The target is an acyl-CoA-binding protein from Pseudomonas, or possibly one domain of it.

Target sequence: MNELDQRFKRATEIANRDIGFKPEAAVLLRSYALYKQATIGDIEGERPEPDEVVDIAKYAAWEQLEGMSSDEAKQQYVNLVEKTLAE

Its site is mostly helical, with nonpolar side chains bordered by charged ones and adjoining loops. The binder is a nanobody (VHH).

Starting design: QVQLQESGGGLVQAGDSLRLSCAASGRTRNILAMGWFRQAPGKEREFVAASGITQNYADSVKGRFTISRNNAKNTVYLQMNSLKPEDTAVYYCVAYVIIRSGPDGSDEYEDYWGQGTQVTVSS

Backbone model:
């Protein structure tokens, strides 16, 4: 298991913590999108209905990462979480 | 913990334009998206438009309404052109605030609503 995979796993555990990790909405949305790109890859499923505003935002954020490799998404996810913790 | 203040409603003639504004205050850092719903008498509340990463519209208003957002002022605008009598409704501003997001797609959010502003379009 390589170093990147270990750092990614640790970063996901930190992001799953309930109270101490409270980034602003833009950071949360980007972290979600990077996680999905890292673990699933390019966006799947149908575009949400226009009135499903939160789901639309999540869909759009993930869609913007289309083509990004799993390793690149993992690296960006780790960087985002570590930067957020330092702030 | 977000308060919304709508303005800009009124009485206009068919074909006229009107611009609605909604200013958010309070804990605005966690606002993911802002938008508009409307409710005509005797009908269910329906989606009009929302602005987040992208702008999304109900089919009935596409090409006539434009949503825009000034993040520095935490304000969303709805420019309504070519108004029709069927656009008559109370227009509600909504803000979607994300509280927590898990990496597996689990998340908690709350929606905050304004008190509404009346738009009446006479023929």
């Amino acid at each position: 298991m390589n170093e990147l995979d270990q750092r990614f796993k640790r970063a996901t555990e930190i992001a799953n913590r309930d109270i101490g990790f409270k980034p602003e909405a833009a950071v949360l949305l980007r972290s979600y999108a990077l996680y999905k790109q890292a673990t699933i890859g390019d966006i799947e499923g149908e575009r949400p209905e226009p009135d499903e505003v939160v789901d639309i935002a999540k869909y759009a954020a993930w869609e913007q990462l289309e083509g990004m490799s799993s390793d690149e998404a993992k690296q960006q996810y780790v960087n985002l979480v570590e930067k957020t913790l330092a702030e | 913990q977000v308060q919304l203040q709508e303005s800009g409603g009124g009485l206009v003639q068919a074909g006229d334009s009107l611009r609605l504004s909604c200013a958010a205050s309070g804990r605005t850092r966690n606002i993911l998206a802002m938008g508009w719903f409307r409710q005509a008498p005797g009908k269910e509340r329906e989606f009009v438009a929302a602005s987040g990463i992208t702008q999304n519209y109900a089919d009935s208003v596409k090409g006539r309404f434009t949503i825009s957002r000034n993040n520095a002022k935490n304000t969303v605008y709805l420019q309504m052109n070519s108004l029709k009598p069927e656009d008559t409704a109370v227009y509600y501003c909504v803000a979607y605030v994300i509280i927590r997001s898990g990496p597996d797609g689990s998340d908690e959010y709350e929606d905050y609503w304004g008190q509404g502003t009346q738009v009446t379009v006479s023929s």

Residues are numbered sequentially along each chain, not by an antibody scheme. The nanobody's CDR1 initially lies against target E24, A25, L29, V54 and A57, while CDR2 and the framework cover target P50, D51, V53, A60 and A61. CDR3 reaches target L28, V53, V54, K58 and the area around N16 and Y35.

All structures and binding effects here are computed, and only experiments could confirm them. Every swap is in the nanobody, and each round is compared with the working design, the best one so far.

Round 1. What happens with I31E in CDR1 and Y96A in CDR3?

Result: Computed binding drops sharply. I31 only grazed target A25, whereas Y96 rested on target V53 and V54. The variant cannot be placed reliably, but stripping the ring from two nonpolar valines is a plausible cause. The added charge may also contribute.

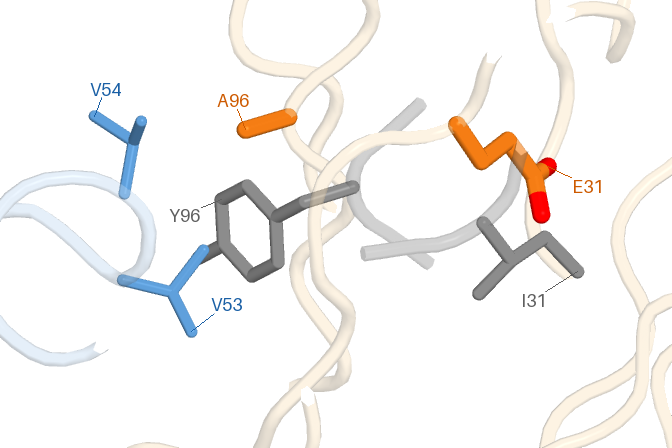
Y96A and I31E near target V53 and V54, with old side chains gray, new ones orange and target residues blue. Dashes in these pictures mark polar contacts in a single prediction; only those that persist from model to model count as bonds in the text.

Round 2. How do Y96S and G105T, both in CDR3, fare?

Result: They are predicted to be strongly deleterious, and the model finds no dependable binding position. Serine is too small and polar to cover the target valines as tyrosine did. Threonine could also strain the loop where G105's backbone hydrogen-bonded to target K58.

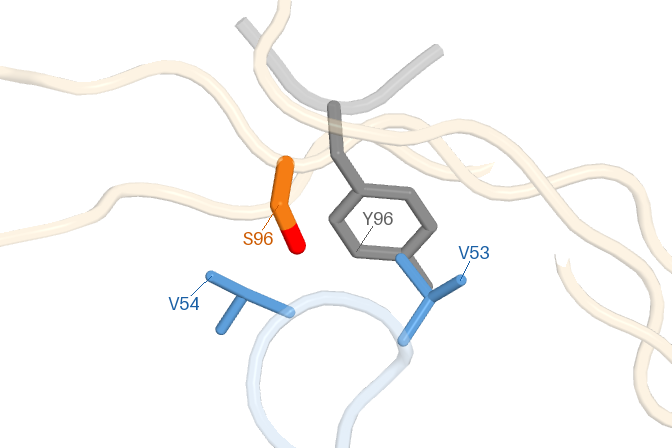
Y96S with target V53 and V54.

Round 3. What do A50F and N56F do in CDR2?

Result: The pair is predicted to weaken binding greatly. A50 sat against target V53, and N56 brushed target P50 and I56. The new arrangement is uncertain, though a ring may not fit where alanine already reaches the target.

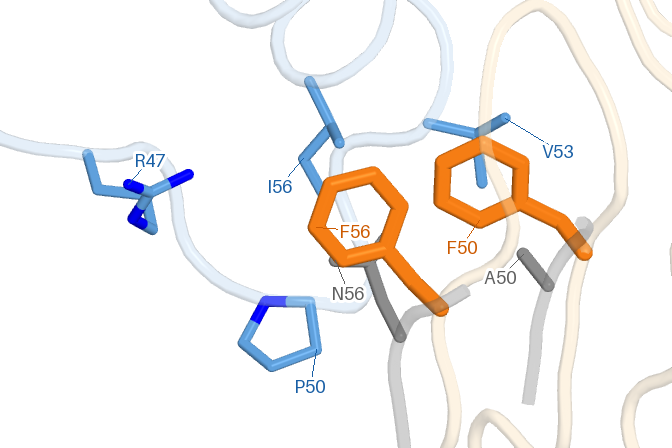
A50F and N56F with target R47, P50, V53 and I56.

Round 4. What about A50Q and T54I in the same loop?

Result: Computed binding goes down, again without a trustworthy model of the complex. T54 lay at the fringe of target I56 and A60. Glutamine brings bulk and polarity to alanine's place beside target V53, a likely mismatch, although T54I may share the cost.

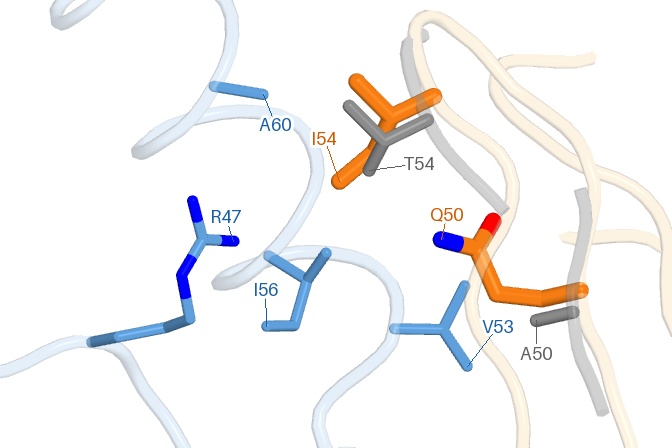
T54I and A50Q with target R47, V53, I56 and A60.

Round 5. How does the design respond to L32M in CDR1 and R100K in CDR3?

Result: The swaps are predicted to be neutral and are not kept. Methionine retains leucine's contacts with target L29 and V54 but loses A57, so a flexible nonpolar substitute seems adequate. R100 hardly reached target D18, and lysine has no lasting contact.

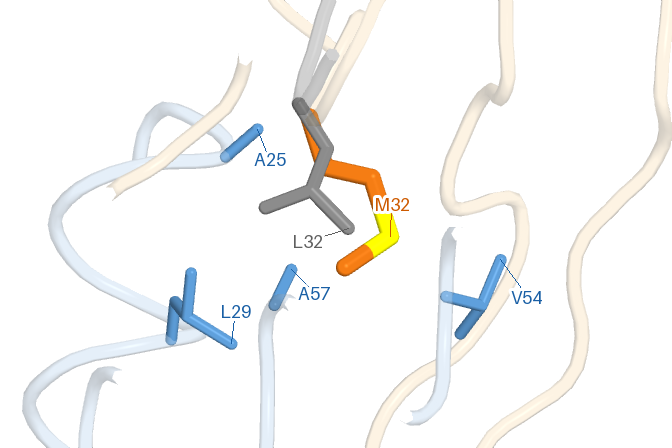
L32M with target A25, L29, V54 and A57.

Round 6. What follows from Y96W and S106D in CDR3?

Result: The pair is predicted to strengthen binding, and both swaps enter the working design. Tryptophan meets target V53 and V54 as tyrosine did, perhaps covering them more fully with its broader rings. Position 106 has no stable contact before or after, which points toward Y96W without isolating it.

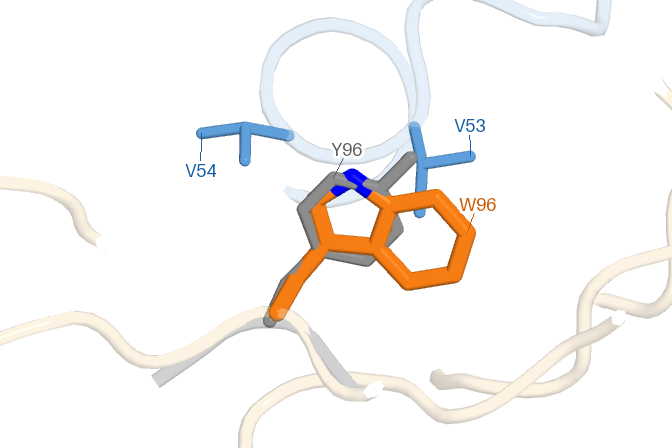
Y96W with target V53 and V54.

Round 7. What is the effect of N30A in CDR1 and P103A in CDR3?

Result: Computed binding is essentially unchanged, so the working design stays. N30 skimmed target P23, E24 and A25; alanine skims only A25. P103 leaned on target N16 and Y35, while A103 touches target T12 and makes a backbone hydrogen bond with N16. Binder D104 takes over at target Y35, suggesting an adaptable loop.

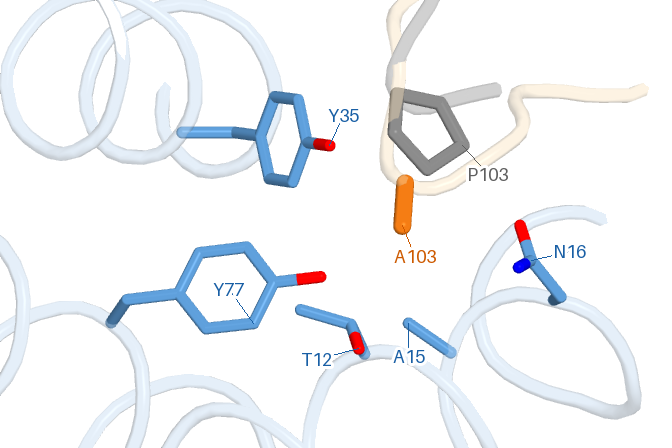
P103A with target T12, A15, N16, Y35 and Y77.

Round 8. How do A50I in CDR2 and S101A in CDR3 turn out?

Result: A large loss of binding is predicted. Position 101 stays marginal to target L28 and Y32. Isoleucine still meets target V53, but binder N56, W96 and P103 lose contact with target I56, V54 and N16, respectively. CDR3 gains backbone hydrogen bonds to target K36 and K58, apparently without compensating. Extra bulk at 50 may shift the interface.

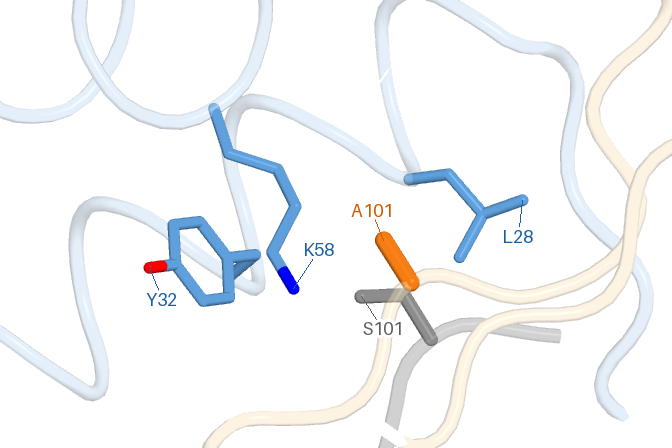
S101A with target L28, Y32 and K58.

Round 9. What comes of N56S in CDR2 and I98V in CDR3?

Result: Computed binding goes up, and both swaps are carried forward. N56 lay against target P50 and I56; the shorter serine keeps P50 and hydrogen-bonds to its backbone, a plausible source of the gain. Valine keeps isoleucine's contact with target L28 but not A25. Binder T54 replaces I53 against target A60, while binder D107 loses its salt bridge to target K58.

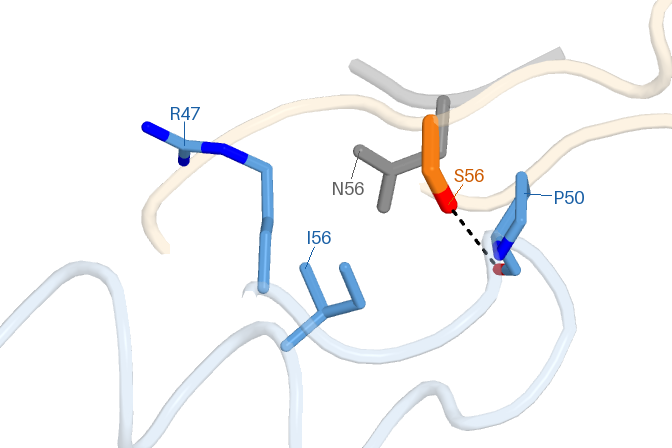
N56S with target R47, P50 and I56.

Round 10. What happens with S56G in CDR2 and D104E in CDR3?

Result: Together they are predicted to be deleterious. Glycine loses the hydrogen bond to target P50, and binder F47, I53 and T54 part from target V53, L29 and A60, respectively. D104 grazed target N16, whereas the longer glutamate reaches target Y35. The pattern suggests that serine helps seat CDR2.

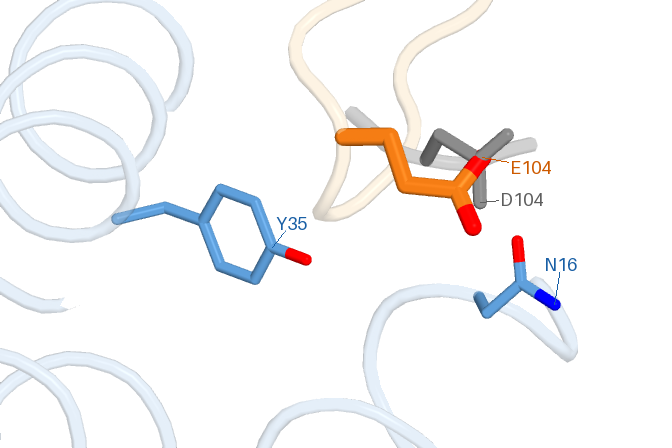
D104E with target N16 and Y35.

Round 11. How do Y57V in CDR2 and Y109W in CDR3 compare?

Result: Predicted binding falls. Position 57 stays peripheral to target P50. Y109 touched target V54 and K58, but tryptophan keeps only V54. Binder D107 regains its salt bridge to target K58, so the contacts do not clearly explain the loss.

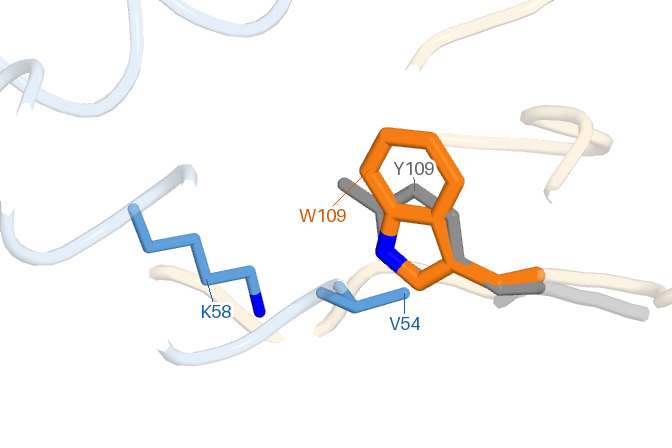
Y109W with target V54 and K58.

Round 12. What do L32Y in CDR1 and Y109L in CDR3 bring?

Result: They are predicted to weaken binding severely. Tyrosine at 32 keeps target A25, L29 and V54 but loses A57, while leucine at 109 keeps target V54 but loses K58. These changes seem small for such a drop; a rigid ring may fit poorly in L32's place.

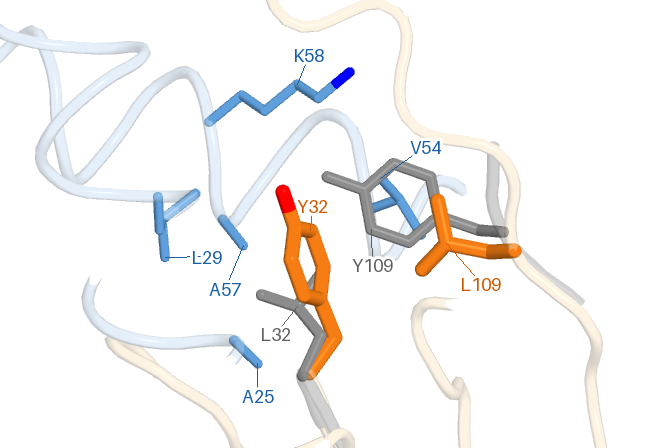
L32Y and Y109L with target A25, L29, V54, A57 and K58.

Round 13. What if R29Y accompanies L32M in CDR1?

Result: Computed binding goes down steeply. R29 lay along target E24 and shared a backbone-to-backbone hydrogen bond with target A25; tyrosine only brushes them. Methionine loses target A25 and A57. Since L32M was tolerated in round 5, on an earlier design, R29Y is the likelier cause. Arginine's positive charge may suit the neighboring glutamate.

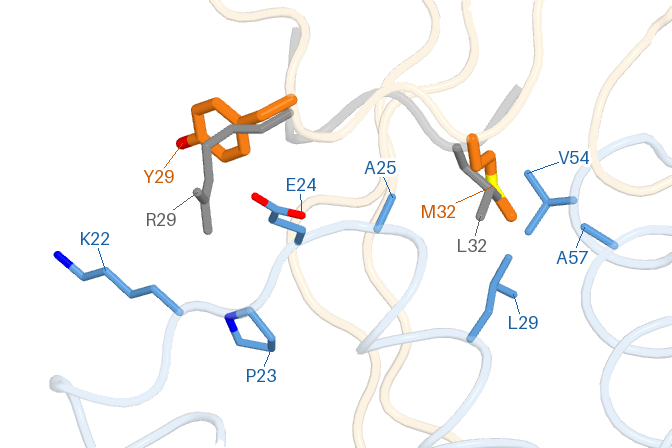
L32M and R29Y with target K22, P23, E24, A25, L29, V54 and A57.

Round 14. How do W96F and G105A in CDR3 perform?

Result: Their predicted effect is neutral, and neither is adopted. Phenylalanine still covers target V53 and V54, consistent with a general preference for an aromatic ring. G105 was loosely near target N16 and Y32; alanine meets target Y35, and binder D106 gains target Y32. These contacts could mask a small cost at 96.

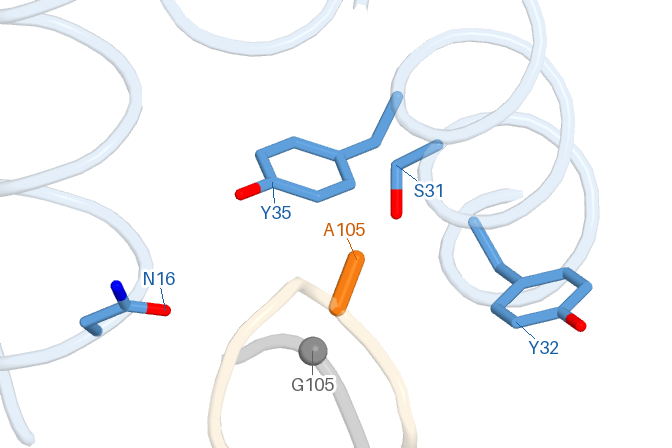
G105A with target N16, S31, Y32 and Y35.

Round 15. What follows from L32H in CDR1 and Y109K in CDR3?

Result: The combination is predicted to weaken binding. Histidine keeps target A25 and gains L28, but gives up L29, V54 and A57. Lysine loses both of tyrosine's partners, target V54 and K58, and may be repelled by the latter. Both polar replacements thus abandon nonpolar surface, although binder V98 picks up target V54.

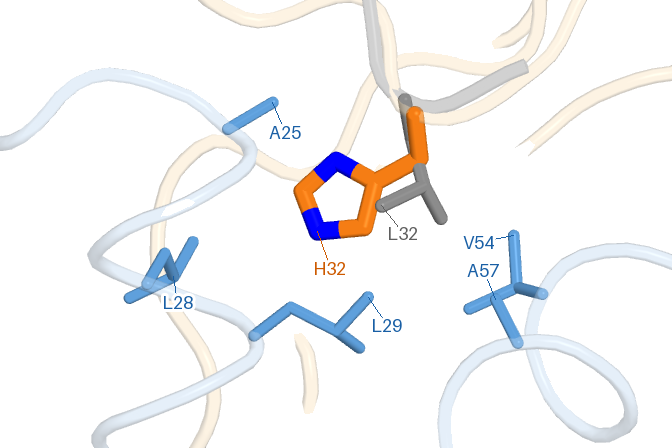
L32H with target A25, L28, L29, V54 and A57.

Round 16. What is the effect of G52S in CDR2 and D107L in CDR3?

Result: The swaps are predicted to be beneficial and join the working design. Position 52 goes from no stable contact to a light touch on target A57. D107 only grazed target L28, but leucine nestles among target L28, L29, Y32 and K58. Replacing a charge with a nonpolar side chain in this largely hydrophobic patch probably explains the gain, though G52S may help.

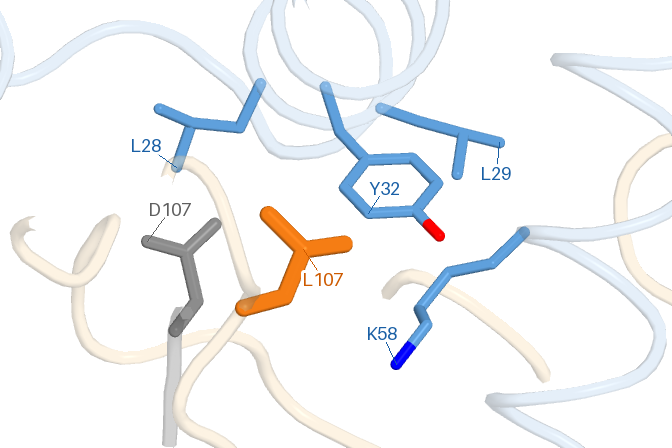
D107L with target L28, L29, Y32 and K58.

Round 17. What happens with R29G in CDR1 and W96R in CDR3?

Result: Computed binding falls a long way. Glycine preserves the backbone hydrogen bond to target A25 but loses the contact with target E24. Arginine at 96 keeps target V54, loses V53 and puts a charge beside nonpolar surface. Either swap could be responsible.

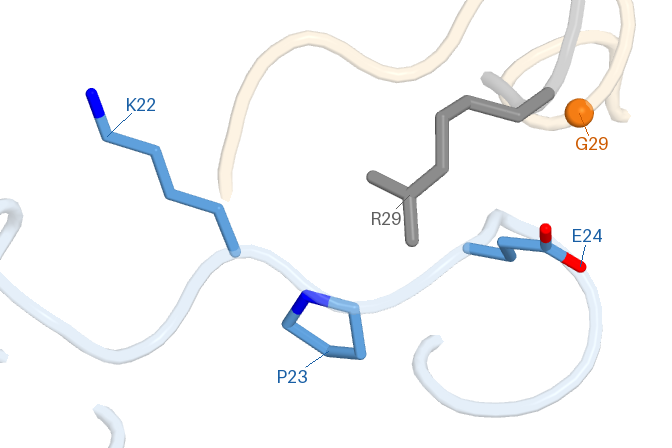
R29G with target K22, P23 and E24.

The best design overall comes from round 16 and carries G52S, N56S, Y96W, I98V, S106D and D107L. It is predicted to bind far more strongly than the start, with a confidently modelled interface in which binder D106 forms a salt bridge to target K58.

Final design: QVQLQESGGGLVQAGDSLRLSCAASGRTRNILAMGWFRQAPGKEREFVAASSITQSYADSVKGRFTISRNNAKNTVYLQMNSLKPEDTAVYYCVAWVVIRSGPDGDLEYEDYWGQGTQVTVSS

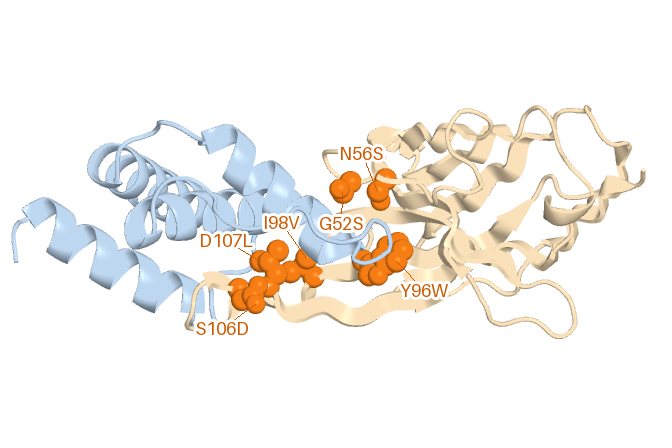
The whole final complex, with the target pale blue, the binder pale orange and side chains that differ from the start as orange spheres.

The predictions favor nonpolar coverage of this target's helices, although paired swaps make each position's role an inference. On the binder, that means an aromatic ring at 96 over target V53 and V54, leucine or methionine at 32 against target L29 and V54, and leucine at 107 among target L28, L29, Y32 and K58. Binder F47, I53 and V98 extend the coverage, and tyrosine is favored at 109 beside target V54. At the edges, the models favor arginine at 29 by target E24 and serine at 56 bonding to the backbone of target P50. They argue against anything larger than alanine at 50, small or charged residues at 96, tyrosine or histidine at 32, and the replacements tried at 29 and 109.